# Fitting a nanobody to a phage connector protein

The starting design is a 118-residue nanobody that sits against the helices of a phage gp6-like head-tail connector protein from Peptostreptococcaceae. All structures and binding effects described here are predicted by computation rather than measured in a laboratory.

Target: MLDRIKDFIKFLGYKIKDVDNSLIDYILGNETDRLKNDINQTEIPEKLEFLLIERVVSAFFNMKISTNSLGDDFSFEESVKLIKMGDTSYDFGDVSSQKDMFVNYINSLGKGSDYICYRKFKW

Starting nanobody: QVQLVESGGGLVQAGGSLRLSCAASGSTSRLYSMGWYRQAPGKERELVAAISTLSGPTYYADSVKGRFTISRDNAKNTVYLQMNSLKPEDTAVYYCAARGARGNYEYWGQGTQVTVSS

Backbone model:
């Protein structure tokens, strides 16, 4: 689970630092509890593991963006290029900035049964 | 609806200690984490420490590791931040925040001022 989350974060162009590991663990714990409550189950079915991964990645980037802690080596432009290469059918909408394109993508993760974006990245 | 009330801020000399408290009230059964952000004038808001309400690990920013300790009293729905070895750069408004059912930090306190004099 954790390795798949980190692979998705790296795919989006973020270089994971040692200090990020505790944040990712913290988010995974929270999102696991939240998804269990959403589905009213004590365990996460294997079929929903992609949804959990998407929710963790979304929360991770939202926290980094809200605290401006993505770092100088992160580029919204490069991440959007990587997303476009991995998901040629994803519609970024009518937005003019690379940051807004990235934010729209991140906020689309973990929304219901949208497995298409997840599967297209070929983990 | 959830309300968060911070207390324990104040003025302290460098090297001193403060303990912040954040009491949660209202519909608290769907809170999944609580934590502390801080914001100094002219700077971005920074997540300082966070703790899960059920299970899972704590989080600390590198700038406070070894000096700050977050803890939770589940019976009181209260989170504490023990701040030791305070430095002038810890001067900020400290905000309690909680993650609810929607997954983002959706509840915020009004903030408490911490000032560390040199």
């Amino acid at each position: 689970m954790l390795d798949r989350i980190k692979d998705f974060i790296k795919f989006l162009g973020y270089k994971i630092k040692d200090v990020d590991n505790s944040l990712i663990d913290y988010i995974l714990g929270n999102e696991t509890d939240r998804l269990k409550n959403d589905i009213n189950q004590t365990e996460i079915p294997e079929k929903l593991e992609f949804l959990l991964i998407e929710r963790v990645v979304s929360a991770f980037f939202n926290m980094k963006i809200s605290t401006n802690s993505l770092g100088d080596d992160f580029s919204f432009e490069e991440s959007v290029k990587l997303i476009k290469m991995g998901d040629t059918s994803y519609d970024f909408g009518d937005v003019s900035s690379q940051k807004d394109m990235f934010v729209n993508y991140i906020n689309s993760l973990g929304k219901g049964s949208d497995y298409i974006c997840y599967r297209k990245f070929k983990w | 609806q959830v309300q968060l009330v911070e207390s324990g801020g104040g003025l302290v000399q460098a090297g001193g200690s403060l303990r912040l408290s954040c009491a949660a009230s209202g519909s608290t059964s769907r809170l999944y984490s609580m934590g502390w952000y801080r914001q100094a004038p002219g700077k971005e808001r920074e997540l300082v420490a966070a703790i899960s309400t059920l299970s899972g690990p704590t989080y600390y920013a590198d700038s406070v590791k070894g000096r700050f300790t977050i803890s939770r009293d589940n019976a009181k729905n209260t989170v504490y931040l023990q701040m030791n070895s305070l430095k002038p750069e810890d001067t900020a408004v400290y905000y309690c925040a909680a993650r609810g059912a929607r997954g983002n930090y959706e509840y915020w306190g009004q903030g408490t001022q911490v000032t560390v004099s040199s």

Numbering runs sequentially along each chain. The target's Tyr26 is a hub: the binder's Ala50, Pro57 and Tyr59 in CDR2 rest against it, while Ser33 in CDR1 and Tyr105 in CDR3 hydrogen-bond to it. Further along, the binder's Tyr32 and Leu54 meet target Asp33. Each mutant is made from the best design so far, called the template.

## 1. S52I and P57K

Do S52I and P57K improve recognition of the target? No, predicted recognition worsens. Binder Ser52 grazes target Tyr26 and Asn30, and Pro57 leans on Tyr26. Larger side chains may crowd this spot, but the mutant has no reliable pose to inspect.

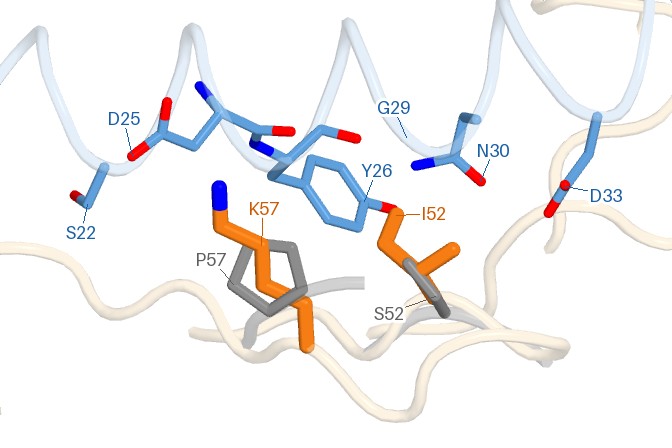
S52I and P57K overlaid on the template's pose near target Tyr26 and Asn30, with old side chains gray, new ones orange and target residues blue. Only one of the repeated predictions is pictured each time, with dashes for its possible hydrogen bonds; the text goes by what most predictions agree on, which may be fewer bonds.

## 2. S33L, A50F and P57Y

Do S33L, A50F and P57Y undermine what the template does well? Yes, modelled binding is weaker. All three original residues touch target Tyr26. Leucine cannot supply serine's hydroxyl, and two added rings may not fit, though the mutant's placement is uncertain.

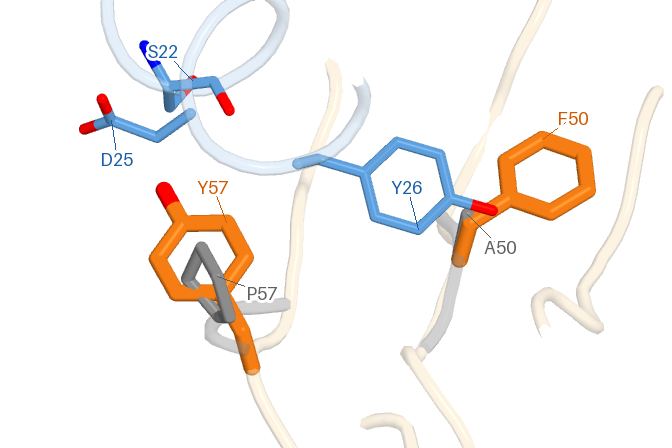
A50F and P57Y overlaid on the template's pose near target Ser22, Asp25 and Tyr26.

## 3. P57L and Y105I

Are P57L and Y105I neutral for binding? No, they are predicted to be highly beneficial, and both enter the template. Binder Leu57 keeps proline's contact with target Tyr26 and also reaches Gly29, whose lack of a side chain leaves room. Ile105 gives up tyrosine's hydrogen bond to Tyr26, but the binder's Ile51 and Ser52 backbones now bond to that residue. Binder Arg30 also gains a salt bridge to target Asp38. CDR2 may be seating more closely, through either substitution or both.

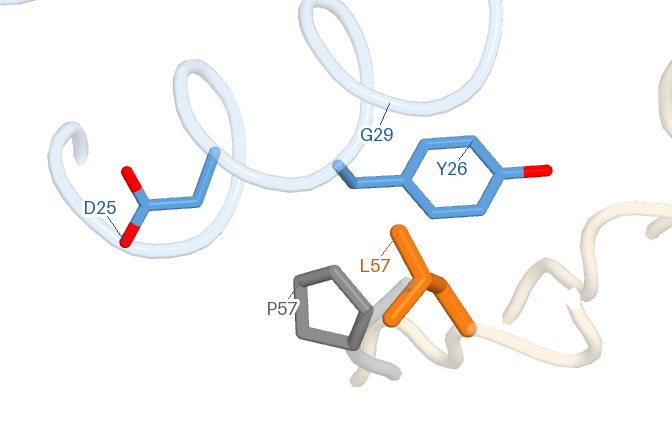
P57L beside target Asp25, Tyr26 and Gly29.

## 4. T53I, L54K and R102H

Is binding gained or reduced with T53I, L54K and R102H? It is sharply reduced in the prediction. Binder position 54 trades packing against target Asp33 for a hydrogen bond to Asn37. Position 53 still lacks a steady contact, and 102 in CDR3 still only brushes target Arg34 and Lys111. The binder's Ile51 and Ser52 lose their backbone bonds to target Tyr26, suggesting a disturbed CDR2.

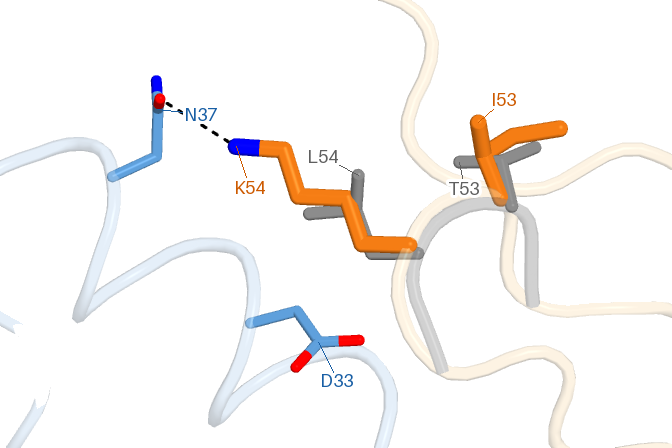
T53I and L54K near target Asp33 and Asn37.

## 5. T53I and L54K

Do T53I and L54K alone improve recognition? No, computed recognition is much worse, so the damage does not require R102H. Binder Lys54 lies against target Asp33 as leucine does, and Ile53 finds no steady partner. The likely cost is elsewhere: binder Arg30, Glu44 and Ile51 lose polar links to target Asp38, Asn68 and Tyr26, respectively.

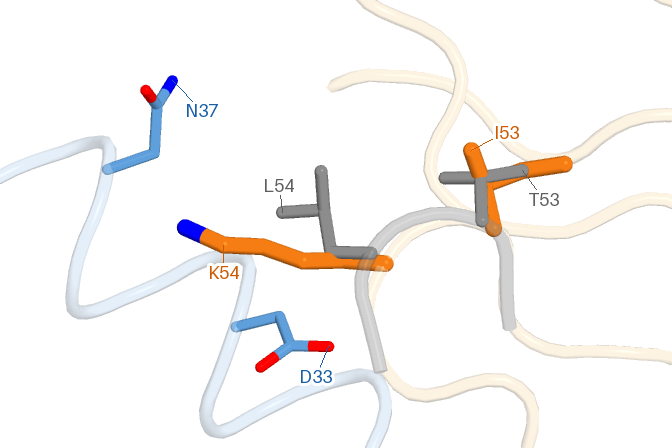
T53I and L54K beside target Asp33 and Asn37.

## 6. L54K, S55G and R102H

Do L54K, S55G and R102H undermine the template? No, they build on its predicted binding and are carried forward. Binder Lys54 keeps the contact with target Asp33, bringing a complementary charge. Gly55 drops serine's hydrogen bond to Asp33, and His102 remains a glancing contact. These contacts do not explain the gain, though glycine may relax the loop. Mutant 4 differs only at 53 and 55, so those positions account for the contrast.

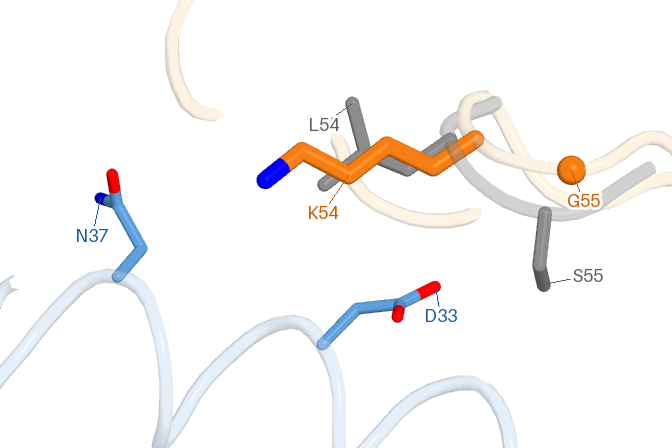
L54K and S55G near target Asp33 and Asn37.

## 7. S29F, T53I and L57T

Are S29F, T53I and L57T neutral? No, the expected benefit is large, and this mutant becomes the template. Unlike threonine, binder Ile53 nestles against target Asn30, Asp33 and Arg34, with a backbone hydrogen bond to Asn30. Thr57 rests on target Gly29 instead of Tyr26, while CDR1 position 29 has no steady contact before or after.

Binder Ser52 and the Lys54 backbone gain hydrogen bonds to target Asp33, apparently outweighing contacts lost by binder Arg30 and Tyr32. Since T53I also appears in two poor mutants, its value probably depends on neighbors such as Gly55 or Thr57.

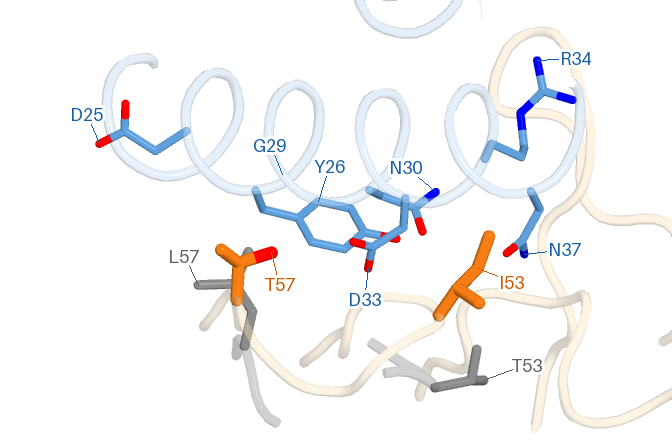
T53I and L57T along target Tyr26, Gly29, Asn30, Asp33 and Arg34.

## 8. S52Q, G55H and R99W

Is binding gained or reduced with S52Q, G55H and R99W? Predicted binding falls steeply, and no dependable pose emerges. In the template, Ser52 hydrogen-bonds to target Asp33, and Arg99 in CDR3 bonds to target Tyr26 while touching Met63. Glutamine may be too long and tryptophan too bulky for these roles, while histidine may restrict the loop at 55.

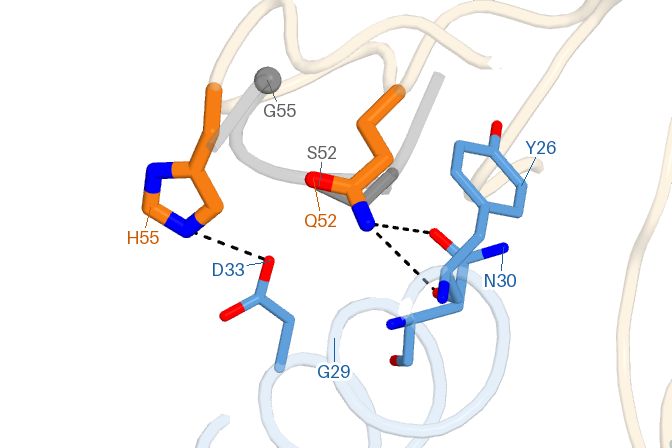
S52Q and G55H near target Tyr26, Asn30 and Asp33.

## 9. S33H, K54H and G55Y

Do S33H, K54H and G55Y confer better recognition? No, modelled recognition is far poorer. Rings replace the binder's small serine at target Tyr26, its lysine at target Asp33 and its flexible glycine. Crowding is plausible, but there is no trustworthy pose to confirm it.

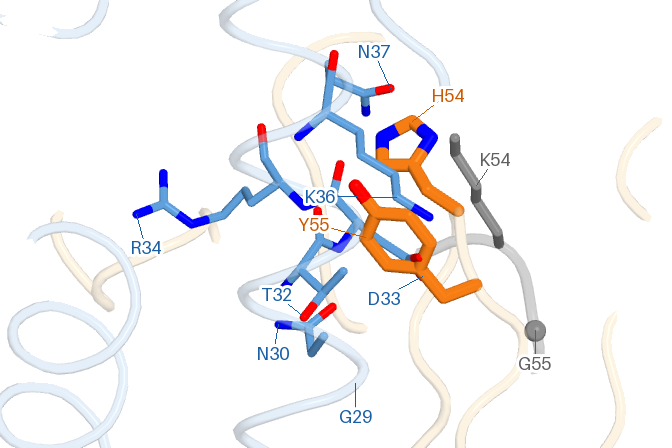
K54H and G55Y overlaid on the template's pose near target Asp33, Lys36 and Asn37.

## 10. G55P, T57I and R99L

Do G55P, T57I and R99L undermine the template's hold? Yes, severely, by prediction. Binder Ile57 adds contact with target Tyr26, while Leu99 keeps target Met63 but loses arginine's hydrogen bond to Tyr26. Pro55 has no steady partner, yet its rigidity could explain why binder Ser52 and Lys54 lose their bonds to target Asp33.

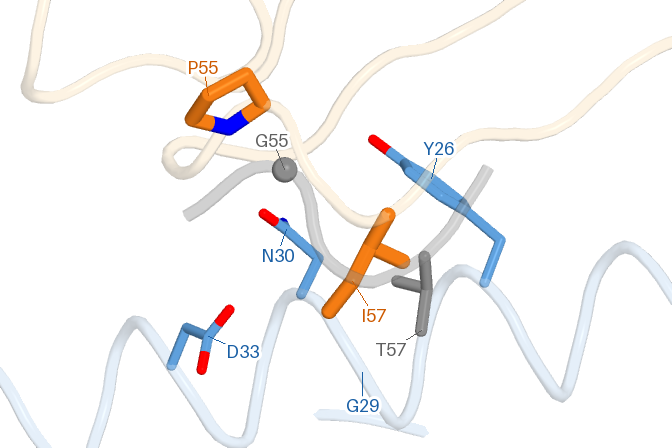
G55P and T57I near target Tyr26, Gly29 and Asp33.

## 11. S52G, Y59H and G103R

Are S52G, Y59H and G103R neutral? No, they are computed to be very detrimental. Glycine removes the binder hydroxyl that serves target Asp33, and histidine shrinks the ring covering target Ser22, Leu23 and Tyr26. Arginine adds bulk where Gly103 in CDR3 skims target Ala59 and Met63. With the pose unresolved, any of these could be responsible.

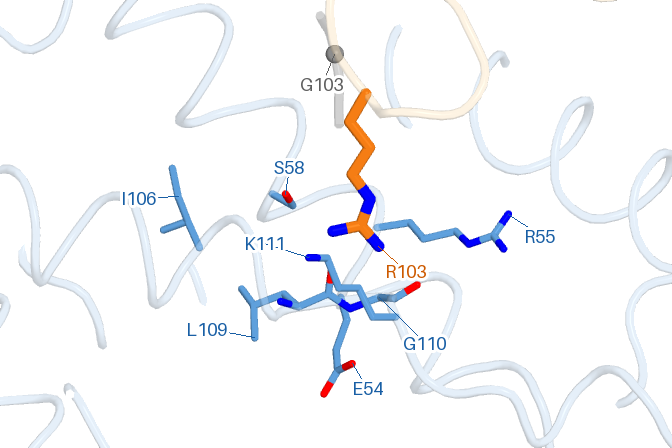
G103R overlaid on the template's pose near target Arg55, Ser58 and Lys111.

## 12. A50S and G103A

Is binding gained or reduced with A50S and G103A? The model has it greatly reduced. Binder Ser50 still meets target Tyr26, and Ala103 now presses on target Ala59. However, the nanobody shifts, and its Ser33 and Ser52 lose their hydrogen bonds to target Tyr26 and Asp33. Even small additions seem able to unseat it.

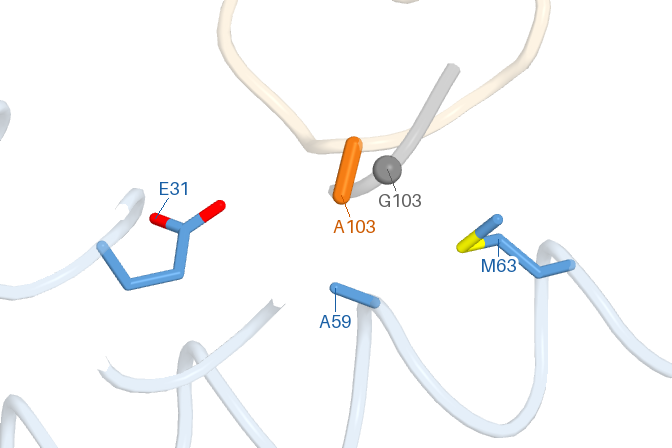
G103A beside target Glu31, Ala59 and Met63.

## 13. I53L and Y59L

Do I53L and Y59L improve recognition? No, predicted recognition drops a long way. Binder Leu59 retains tyrosine's partners, whereas Leu53 keeps target Asn30 but releases Asp33 and Arg34. The hydrogen bonds from binder Ser52 and Lys54 to Asp33 also vanish, and new backbone bonds to target Tyr26 do not compensate. Isoleucine's branching may matter, although Y59L could share the blame.

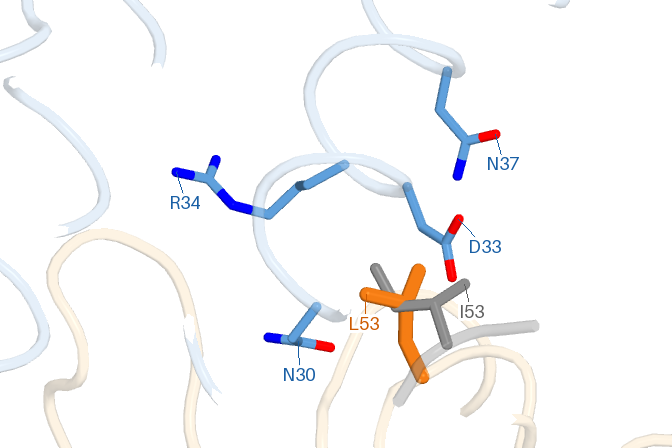
I53L beside target Asn30, Asp33 and Arg34.

## 14. K54L, A101R and H102M

Do K54L, A101R and H102M undermine the template? Yes, binding is expected to be much weaker. Binder Leu54 preserves the contacts with target Asp33 but lacks lysine's charge. In CDR3, where alanine only grazes target Arg34, Arg101 gains a salt bridge to target Asp38 but approaches Arg34 and Arg55, which probably repel it. Met102 loses histidine's hydrogen bond to target Ser58.

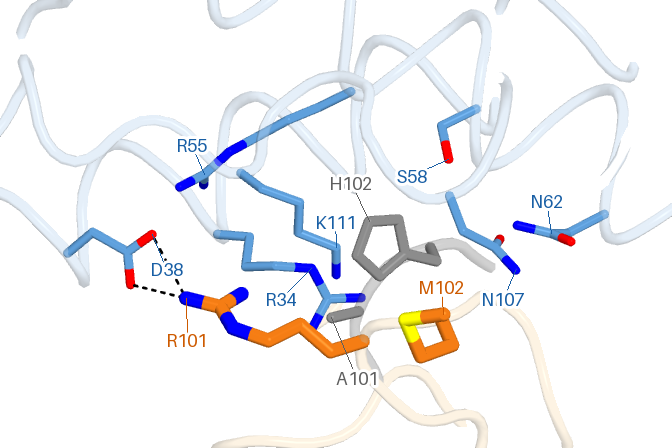
A101R and H102M among target Arg34, Asp38, Arg55 and Ser58.

## 15. G100R and G103F

Are G100R and G103F neutral? No, the predicted harm is large. Binder Arg100 merely brushes target Arg34, as glycine does, while Phe103 settles against target Asn62 and Met63. Meanwhile, binder Ser33 and Arg99 lose their bonds to target Tyr26, and His102 loses its backbone bond to target Asn62. The glycines may permit a CDR3 shape that larger residues disturb.

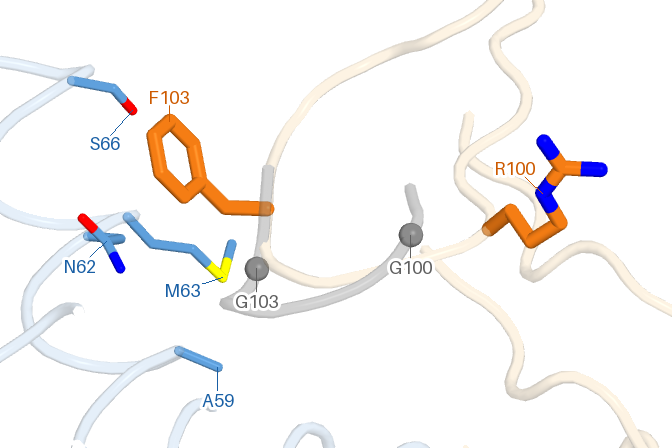
G100R and G103F near target Ala59, Asn62 and Met63.

## 16. A50M and Y59V

Is binding gained or reduced with A50M and Y59V? Computed binding is heavily reduced, and the pose is uncertain. Both binder positions flank target Tyr26 in the template. Methionine may overfill alanine's space, while valine may be too short to cover target Ser22 and Leu23.

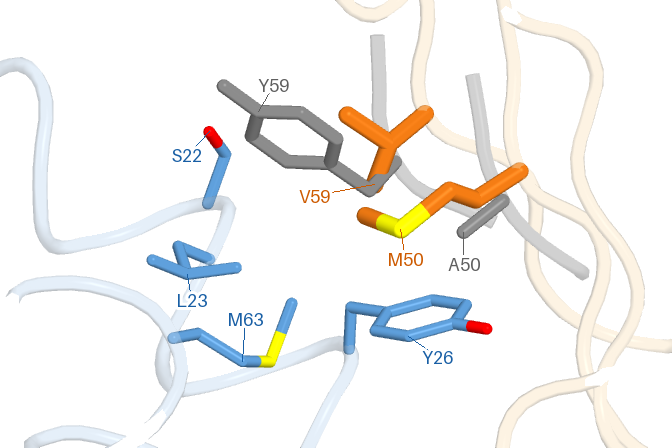
A50M and Y59V near target Ser22, Leu23 and Tyr26.

## What the target wants

The best design is mutant 7, predicted to bind far better than the start. It carries S29F, T53I, L54K, S55G, P57T, R102H and Y105I.

Final nanobody: QVQLVESGGGLVQAGGSLRLSCAASGSTFRLYSMGWYRQAPGKERELVAAISIKGGTTYYADSVKGRFTISRDNAKNTVYLQMNSLKPEDTAVYYCAARGAHGNIEYWGQGTQVTVSS

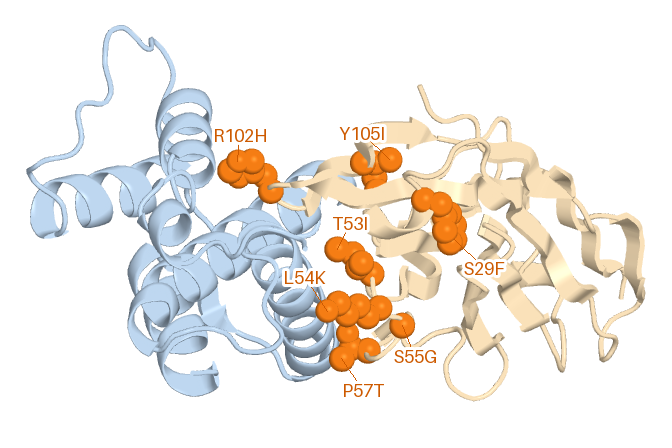
The final complex, with the target pale blue, the binder pale orange and side chains that differ from the start as orange spheres.

The predictions favor a binder that surrounds target Tyr26 with small residues at 33 and 50, a tyrosine at 59 and a hydrogen-bonding arginine at 99. Along target Gly29 to Arg34, they favor a CDR2 with a short hydroxyl at 52, isoleucine at 53, lysine at 54, flexible glycine at 55 and compact threonine at 57. In CDR3, they favor glycines at 100 and 103 around a histidine at 102 that reaches target Ser58, Asn62, Asn107 and Lys111.

They disfavor added bulk at binder positions 33, 50 and 52, replacement of those glycines, and extra positive charge beside target Arg34 and Arg55. Because the substitutions come in groups, these preferences are inferences. The recurring lesson is that extra packing seldom repays lost hydrogen bonds to target Tyr26 and Asp33.